# Substitutions in an antibody against ketosteroid isomerase

The antibody covered a patch of ketosteroid isomerase where aromatic strand residues met a short helical stretch and several loops, with charged side chains along the edges.

Target sequence: MGGTSAAELVKALLAAYAAKDRDAAERLISADFHFSSPLDNRIDRETYFTICWPNSKLIEGFEIEHLFADEDKAAVTYVGRSLSGKRFRNTEVFMCRDGQITDVEVYFGWWVPHEVPLGHHVDQR

Starting Fv: VH: EVQLQQSGVELVRAGSSVKMSCKASGYIFIMYETNWVKQRPGQGLEWIGYNDPYYGTTTYNEKFKGKTTLTVDKSSNTAYMQLRSLTSEDSAVYFCARDTFFYFPAKLSYWGQGTTLTVSS VL: DIQMTQIPSSLSASLGDRVSISCRASQDIKGELNWYQQKPDGTIKLLIYFADFLQSGVPSRFSGSGSGTDYSLTISNLEQEDIATYFCQQSLEPPYTFGGGTKLEIK

Predicted complex (target, then binder):
Amino acid sequence: MGGTSAAELVKALLAAYAAKDRDAAERLISADFHFSSPLDNRIDRETYFTICWPNSKLIEGFEIEHLFADEDKAAVTYVGRSLSGKRFRNTEVFMCRDGQITDVEVYFGWWVPHEVPLGHHVDQR
Amino acid sequence: EVQLQQSGVELVRAGSSVKMSCKASGYIFIMYETNWVKQRPGQGLEWIGYNDPYYGTTTYNEKFKGKTTLTVDKSSNTAYMQLRSLTSEDSAVYFCARDTFFYFPAKLSYWGQGTTLTVSS
Amino acid sequence: DIQMTQIPSSLSASLGDRVSISCRASQDIKGELNWYQQKPDGTIKLLIYFADFLQSGVPSRFSGSGSGTDYSLTISNLEQEDIATYFCQQSLEPPYTFGGGTKLEIK
């Protein structure tokens, strides 16, 4: 396997998403791809491009805060920016194989700036 | 099918309090904010506030902060709005509505049928 | 608070017509503008979000446009069920204020 590292695949998919470049995203994603989030339970490639990919139209871009990669796995924490400039922090975990992404898990974080005041805690009621 | 079922018509005396409900079904309740909107007869819509059941936080329109209390019961997937110290100005239809998930553009995608409140002397 | 001015307050049109409703914000709302329909029975539904995105299940004869402070809702090929009051709403920042409404009648 001469090729694109897991870290490079992460950056490429985020760039394709920000650019709304579906063709680029399709080349990066394997046929047996699955996508998970708090709202999605291992949906397949077709369902991802039908249901989730259209949300790319609402995202201006990403600023990577942390990127960790080890062989065929990567995790990225980023600040995303909506078209109106609202900012949010998420973490995503990637699995890769043969220069393609086979799995993405999205962990939704919180708004930037945080809704809870610095140094404070809010109990769930 | 997403549904927001609101409690029935309320006829109450001035000076009292009332608590109305909005029962959610067809979606994961804690993933979405529940908003409340007031409409006086023949008038437009006023945004009251929302409750985020995941974080347990509430955001109010300042105009309603002393008048209303927004709460949720996660075990029954039900949002509540309490109005206190009722006057004739509080006579209106009150709607609950589900907001979008997290960082997606805020929009009120699904609405309850409304609860009509009439405050009598 | 961001004030939303909606024009006209009422309008009368014929079946098959194309109509437009205007909504102006007191400051730049960066496209965070939604449109709602309230039927005569009082029920409310979302039509358009983020200025020009069509909500799922809404007929394509509804469309939105605009940016900055000026937005519009267009309804083509008016149908009987389009008799309603229409509201814009900014969703940039709380309080999420609504326009005054436009009552649409079919003559």
């Amino acid at each position: 396997m001469g090729g694109t590292s897991a870290a490079e695949l992460v950056k490429a998919l985020l760039a394709a998403y920000a650019a709304k470049d579906r063709d680029a995203a399709e080349r990066l994603i394997s046929a047996d791809f699955h996508f998970s989030s708090p709202l999605d339970n291992r949906i397949d490639r077709e369902t991802y491009f039908t249901i989730c990919w259209p949300n790319s139209k609402l995202i201006e871009g990403f600023e990577i805060e942390h990127l960790f990669a080890d062989e065929d796995k990567a995790a990225v924490t980023y600040v995303g920016r909506s078209l109106s400039g609202k900012r949010f922090r998420n973490t995503e975990v990637f699995m890769c194989r043969d220069g393609q992404i086979t799995d993405v898990e999205v962990y939704f974080g919180w708004w930037v700036p945080h809704e809870v005041p610095l140094g404070h805690h809010v109990d769930q009621r | 099918e997403v549904q927001l079922q609101q409690s029935g018509v309320e006829l109450v005396r001035a000076g009292s309090s009332v608590k109305m409900s909005c029962k959610a079904s067809g979606y994961i309740f804690i993933m979405y904010e529940t908003n409340w909107v007031k409409q006086r007869p023949g008038q437009g819509l006023e945004w009251i506030g929302y409750n985020d059941p995941y974080y347990g936080t509430t955001t109010y329109n300042e105009k309603f902060k002393g008048k209303t209390t927004l709460t949720v019961d996660k075990s029954s997937n039900t949002a509540y709005m309490q109005l206190r110290s009722l006057t004739s100005e509080d006579s209106a239809v009150y709607f609950c509505a589900r907001d979008t998930f997290f960082y997606f553009p805020a929009k009120l995608s699904y609405w309850g049928q409304g609860t009509t409140l009439t405050v009598s002397s | 608070d961001i004030q939303m001015t909606q024009i006209p307050s009422s309008l009368s049109a014929s079946l098959g017509d194309r109509v437009s409703i205007s909504c102006r914000a007191s400051q730049d709302i960066k496209g965070e503008l939604n449109w709602y329909q309230q039927k005569p029975d009082g029920t409310i539904k979302l039509l358009i979000y983020f200025a020009d995105f069509l909500q799922s299940g809404v007929p394509s004869r509804f469309s939105g446009s605009g940016s900055g402070t000026d937005y519009s809702l267009t309804i083509s090929n008016l149908e009987q069920e389009d008799i309603a009051t229409y509201f814009c709403q900014q969703s940039l920042e709380p309080p999420y204020t609504f326009g005054g409404g436009t009552k649409l009648e079919i003559k």

Nothing was measured: the structures and outcomes all came from a prediction model. Residues marked VH or VL belong to the antibody and the others to the target, numbered sequentially along each chain. Each variant was built on the running best, initially the starting Fv.

## VH Ile28Val and VL Leu92Met

This variant put valine in place of VH Ile28, which grazed Pro38, and methionine in place of VL Leu92, whose backbone hydrogen-bonded to Lys86. The bottom line was poorer predicted binding.

The valine rested against Leu39, but the methionine found no steady partner, and VL Ser91 also lost its backbone bond to Lys86. Loosening the hold on that lysine may have been the cost.

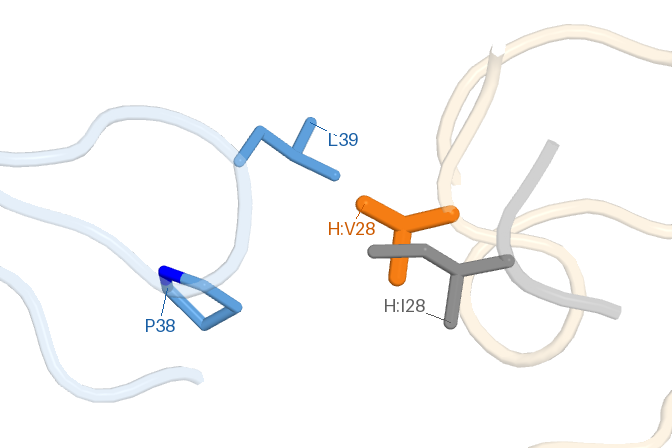
Valine in place of VH Ile28 near Pro38 and Leu39, with the old side chain gray, the new one orange and the target blue. Each close-up shows one of several predicted models, with close polar atoms joined by dashes; the text goes by what most predictions agree on, which may be fewer bonds.

## VH Ile28Val and VH Met31Leu

Valine in place of VH Ile28 was paired with leucine in place of VH Met31, which lay against Pro38 and Leu39. Scored against the running best, its predicted binding was equivalent.

The valine made no lasting contact and the leucine kept only Pro38, while VH Tyr55 gained Trp110. This edge seemed to tolerate modest hydrophobic swaps, but neither was kept.

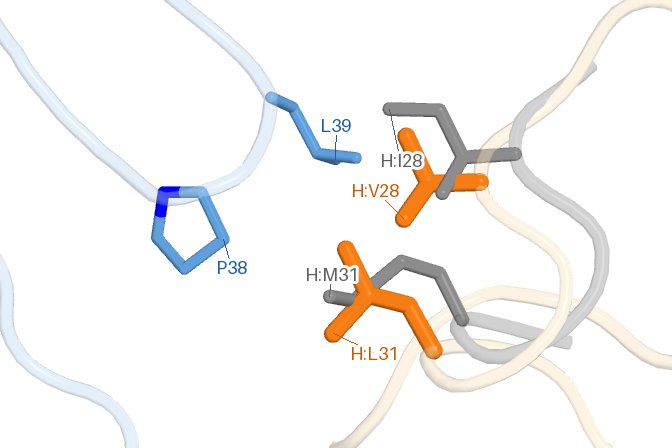
Leucine and valine in place of VH Met31 and Ile28, near Pro38 and Leu39.

## VH Tyr103Pro

Proline went in place of VH Tyr103, a CDR-H3 residue touching Ile59, Phe88, Phe108 and Trp111. With it, the antibody was predicted to bind better, and it became the running best.

Proline retained only Phe88 and Trp111, but VH Phe104 now reached Leu58 and Ile59, and VH Met31 reached Phe108. Its small ring, which restricts the backbone, may have steadied the loop and let other side chains settle closer.

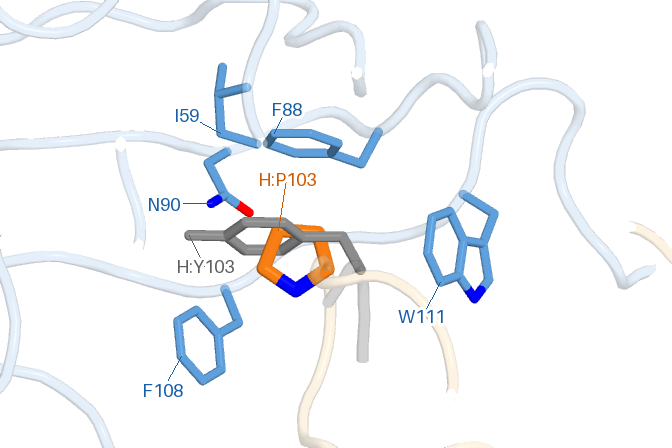
Proline in place of VH Tyr103, with Ile59, Phe88, Phe108 and Trp111.

## VH Gly56Glu and VL Phe50Trp

Glutamate went in place of VH Gly56, which skimmed Gln124 and Arg125, and tryptophan in place of VL Phe50, which contacted Leu58, Leu83 and Ser84. The upshot was much poorer predicted binding.

Glutamate merely brushed Arg125. Tryptophan kept only Leu58, and VL Tyr49 lost that leucine. The larger ring may have fitted badly, though losing glycine's backbone freedom could also have hurt.

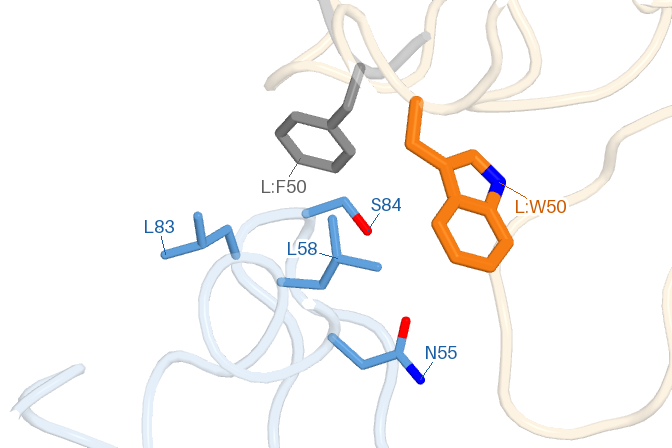
Tryptophan in place of VL Phe50, with Leu58, Leu83 and Ser84.

## VH Met31Gln and VH Phe102Ala

Here glutamine stood in place of VH Met31, which touched Pro38, Leu39 and Phe108. Alanine stood in place of VH Phe102, which nestled against Phe88, Phe108, Gly109, Trp110 and Trp111. Its predicted binding was judged far worse than the running best's.

Glutamine hydrogen-bonded to the Pro38 backbone but lost Phe108, and alanine reached only Trp111. A methyl group probably left the aromatic patch poorly covered, although the substitutions' effects could not be separated.

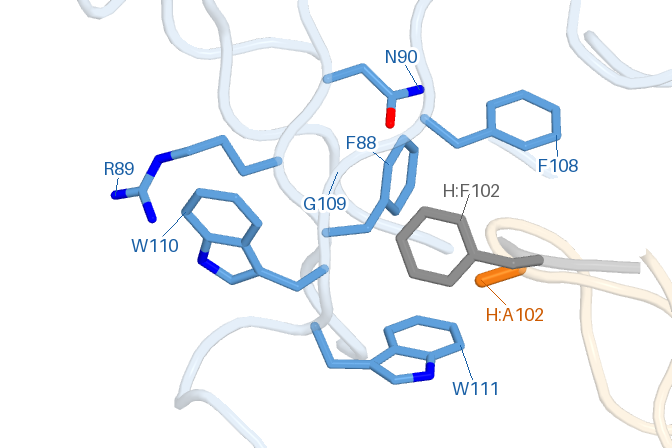
Alanine in place of VH Phe102, with Phe88 and Phe108 through Trp111.

## VH Phe102Leu and VL Glu32Asp

Leucine went in place of VH Phe102 on that aromatic patch. Aspartate went in place of VL Glu32, which hydrogen-bonded to Ser84 and formed a salt bridge with Lys86. With both, the antibody likely ranked below the running best as a binder.

Leucine touched only Trp111, and aspartate held Ser84 but lost the salt bridge. Both preserved the general chemistry with less reach, and either shortfall could explain the decline.

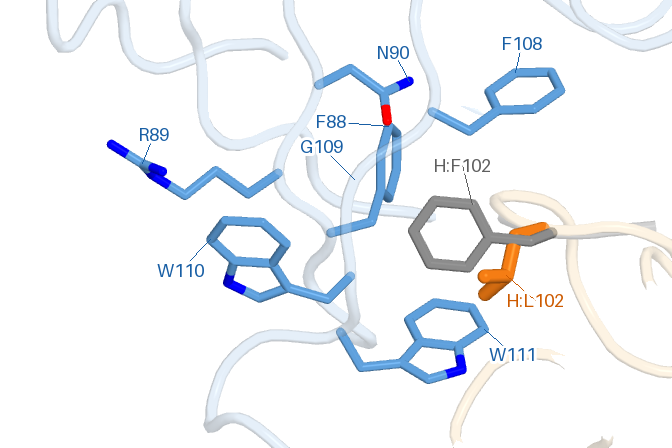
Leucine in place of VH Phe102, with Phe88 and Phe108 through Trp111.

## VH Phe102Ser and VH Phe104Tyr

This variant had serine in place of VH Phe102, on the aromatic patch, and tyrosine in place of VH Phe104, which met Asn55, Leu58 and Ile59. The bottom line was a large drop in predicted binding.

Serine touched and hydrogen-bonded to Trp111, while tyrosine retained only Asn55. The new bond was presumably poor compensation for the hydrophobic contact lost at both positions.

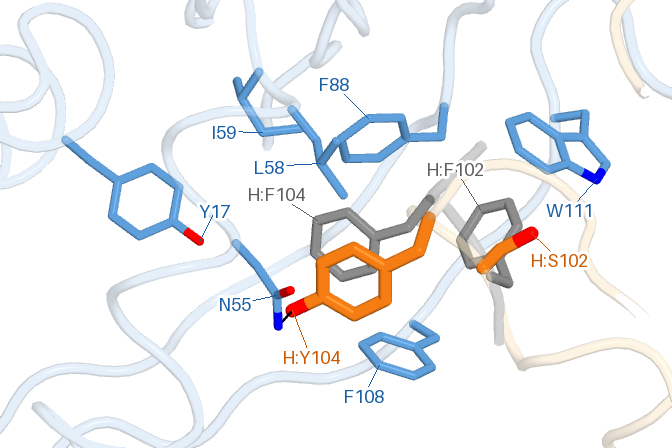
Serine and tyrosine in place of VH Phe102 and Phe104, with Asn55, Leu58, Ile59, Phe88, Phe108 and Trp111.

## VL Glu32His

Histidine was tried in place of VL Glu32, the partner of Ser84 and Lys86. Scored against the running best, its predicted binding was far worse.

The model could not place the antibody reliably, so no new contacts could be read. Histidine lacks the negative charge that complemented Lys86, a plausible cause of the loss.

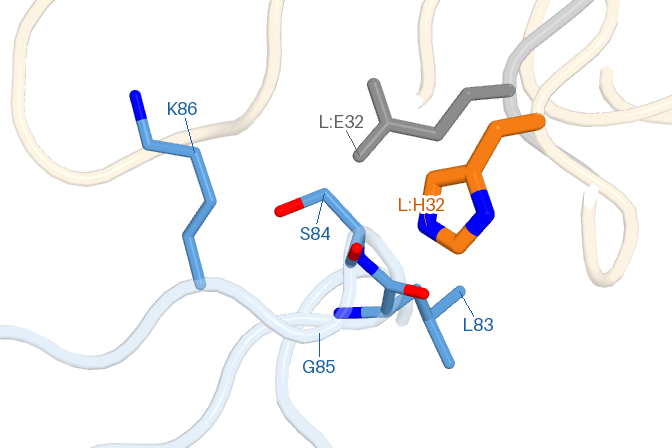
Histidine in place of VL Glu32, with Ser84 and Lys86.

## VH Ile28Pro and VL Phe50Pro

Proline went in place of both VH Ile28, by then resting on Leu39, and VL Phe50, which spanned Leu58, Leu83 and Ser84. The pair was expected to bind less well than the running best.

The VH proline had no steady contact, and VH Met31 lost Leu39 and Phe108. The VL proline kept only Leu58. Lost packing on either flank, or altered loop shapes, could have been responsible.

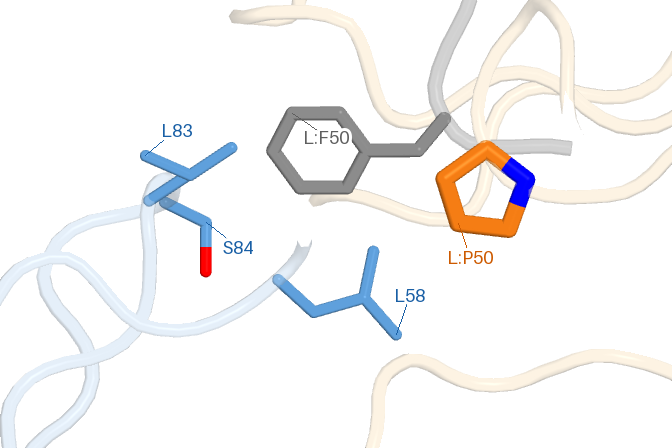
Proline in place of VL Phe50, with Leu58, Leu83 and Ser84.

## VH Phe101Tyr and VH Pro103Tyr

Tyrosine went in place of VH Phe101, which touched Leu39 and Phe108, and in place of VH Pro103, which touched Phe88 and Trp111. The net result was poorer predicted binding.

VH Tyr101 lost Leu39, and although the restored VH Tyr103 regained Phe108, VH Phe104 slipped off Ile59. Undoing the helpful proline might alone account for this, leaving the effect of VH Tyr101 uncertain.

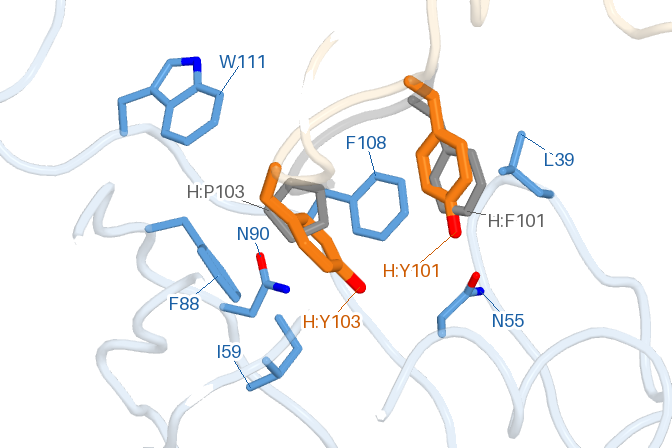
Tyrosines in place of VH Pro103 and Phe101, with Leu39, Ile59, Phe88, Phe108 and Trp111.

## VH Asp52Ser and VL Ala51Thr

Serine went in place of VH Asp52 and threonine in place of VL Ala51. Neither old residue had a steady target contact in the running best. Predicted binding was judged better, and both substitutions were carried forward.

Neither new residue engaged the target, but VH Tyr54 gained hydrogen bonds to the backbone of Phe108 and Gly109, while some hydrophobic contacts elsewhere lapsed. The aspartate had sat near Glu115 in the starting model, so removing its charge may have helped CDR-H2 settle. The threonine could equally have contributed.

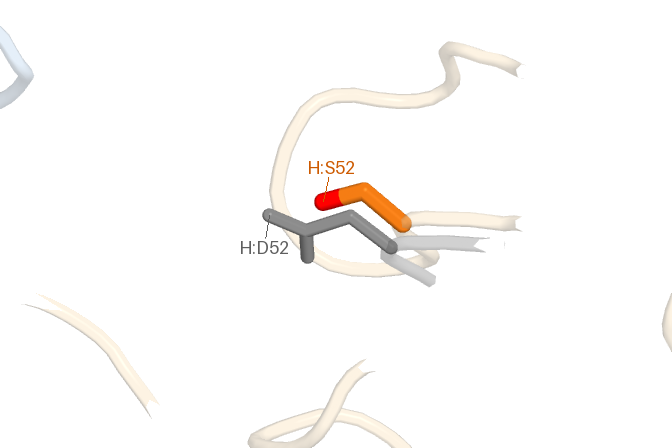
Serine in place of VH Asp52, with no target residue close enough to draw.

## VH Thr57Ile and VL Ile29Val

Isoleucine went in place of VH Thr57, which hydrogen-bonded to Glu115, and valine in place of VL Ile29, which had no regular target partner. With these, the antibody likely ranked alongside the running best as a binder, and neither was kept.

Isoleucine leaned on Glu115, and valine remained uninvolved. The bond to the Gly109 backbone passed from VH Tyr54 to VH Tyr55. Gains and losses apparently balanced.

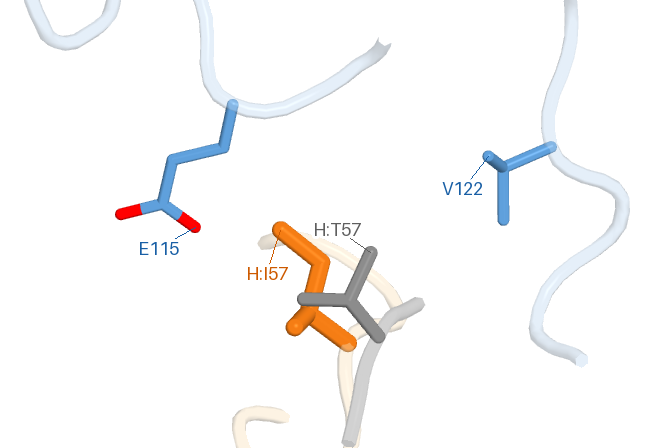
Isoleucine in place of VH Thr57, with Glu115 and Val122.

## VH Phe104Met

Methionine went in place of VH Phe104, which now touched only Asn55. The bottom line was essentially unchanged predicted binding, so phenylalanine stayed.

Methionine made the same contact, suggesting that a flexible hydrophobic side chain could do this job as well as a ring.

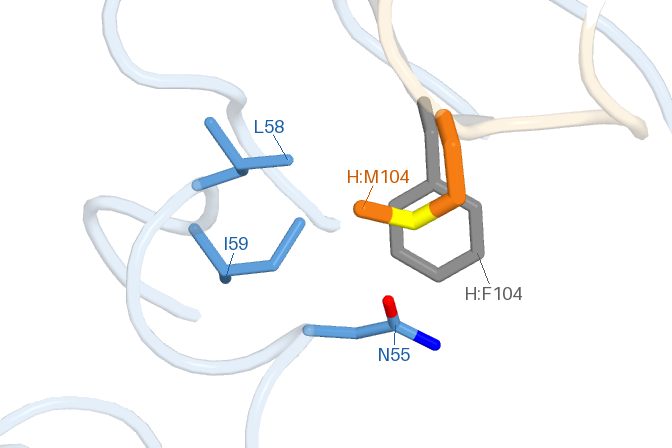
Methionine in place of VH Phe104, with Asn55, Leu58 and Ile59.

## VH Glu33Ser

Serine went in place of VH Glu33, whose negative charge lay near that of Glu115. Against the running best, predicted binding was judged equivalent, and glutamate remained.

Serine had no lasting contact. The like-charge pairing disappeared, but so did the bond from VH Thr57 to Glu115. The repulsion may have been weak, or its relief offset.

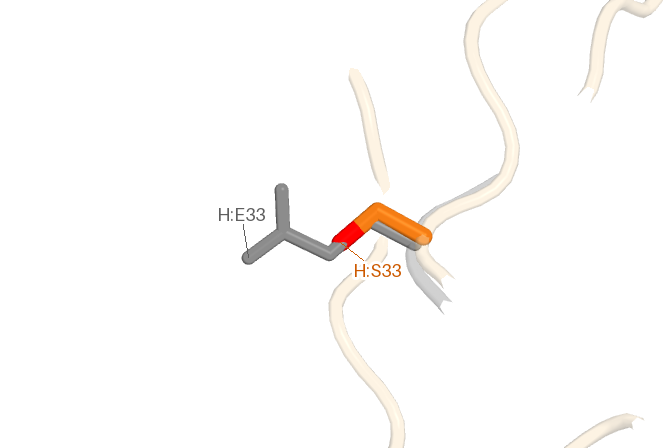
Serine in place of VH Glu33, with no target residue near enough to show.

## VL Asp52Ser

This variant had serine in place of VL Asp52, a CDR-L2 residue without steady target contact. With it, predicted binding stayed about level, and the running best stood.

Serine likewise stayed clear of the target, which probably explains why the small contact shifts elsewhere amounted to little.

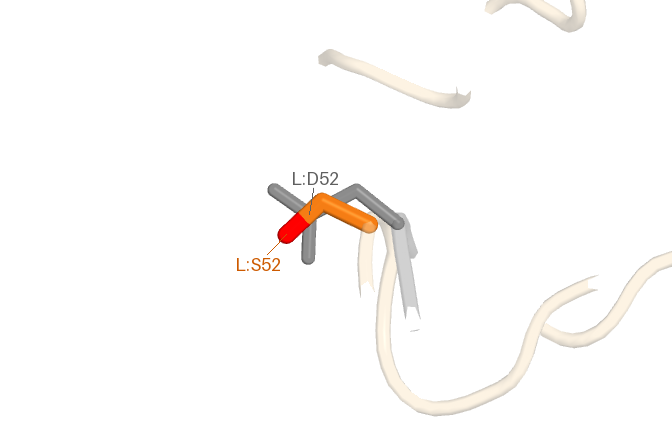
Serine in place of VL Asp52, with no target residue within drawing distance.

## VH Phe102Gly

Glycine went in place of VH Phe102, the ring against Phe88 and Phe108 through Trp111. The outcome was poorer predicted binding.

Glycine only grazed Phe108 and Trp111, and VH Met31 and VH Tyr54 lost contacts along the same strand. This lone substitution supported a role for the ring in filling the patch, though added loop flexibility may also have mattered.

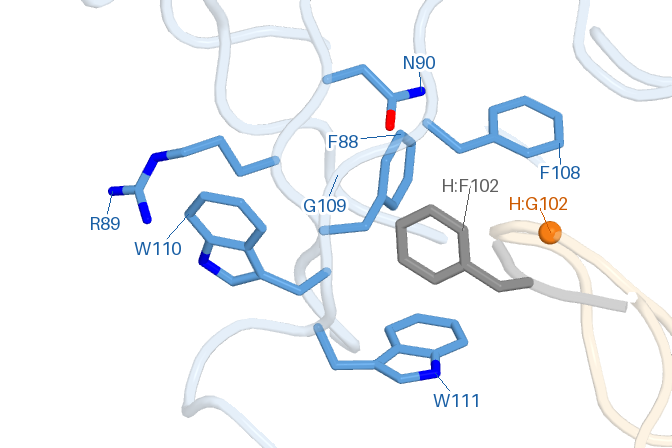
Glycine in place of VH Phe102, with Phe88 and Phe108 through Trp111.

## What the predictions favored

The best design carried proline in place of VH Tyr103, serine in place of VH Asp52 and threonine in place of VL Ala51. It was predicted to bind far better than the start, with moderate confidence in the modelled interface.

Final Fv: VH: EVQLQQSGVELVRAGSSVKMSCKASGYIFIMYETNWVKQRPGQGLEWIGYNSPYYGTTTYNEKFKGKTTLTVDKSSNTAYMQLRSLTSEDSAVYFCARDTFFPFPAKLSYWGQGTTLTVSS VL: DIQMTQIPSSLSASLGDRVSISCRASQDIKGELNWYQQKPDGTIKLLIYFTDFLQSGVPSRFSGSGSGTDYSLTISNLEQEDIATYFCQQSLEPPYTFGGGTKLEIK

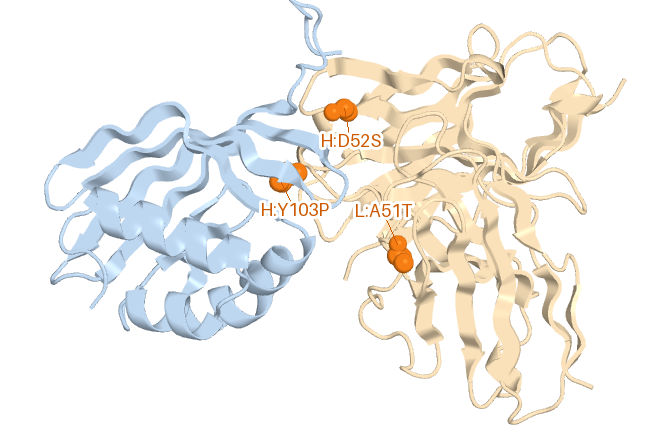
The final complex, with the target pale blue, the antibody pale orange and the substituted side chains as orange spheres.

At the center, the predictions favored phenylalanine at VH 102 against Phe88 and Phe108 through Trp111, with compact proline beside it at VH 103. They also favored glutamate at VL 32, able to reach both Ser84 and Lys86, supported by backbone bonds from VL Ser91 and VL Leu92.

Around these anchors, the preferred design had hydrophobic side chains at VH 28 and VH 31 for the Pro38–Leu39 loop, phenylalanine at VL 50 for Leu83 and Ser84, and VH Tyr54 bonding to the strand backbone. VH 104 accepted phenylalanine or methionine, and removing the charge at VH 33 or VL 52 made little difference.

The predictions argued against smaller side chains at VH 102 and histidine at VL 32. On the weaker evidence of paired substitutions, they also discouraged shortening that glutamate, putting tryptophan or proline at VL 50, and disturbing the backbone bonds to Lys86.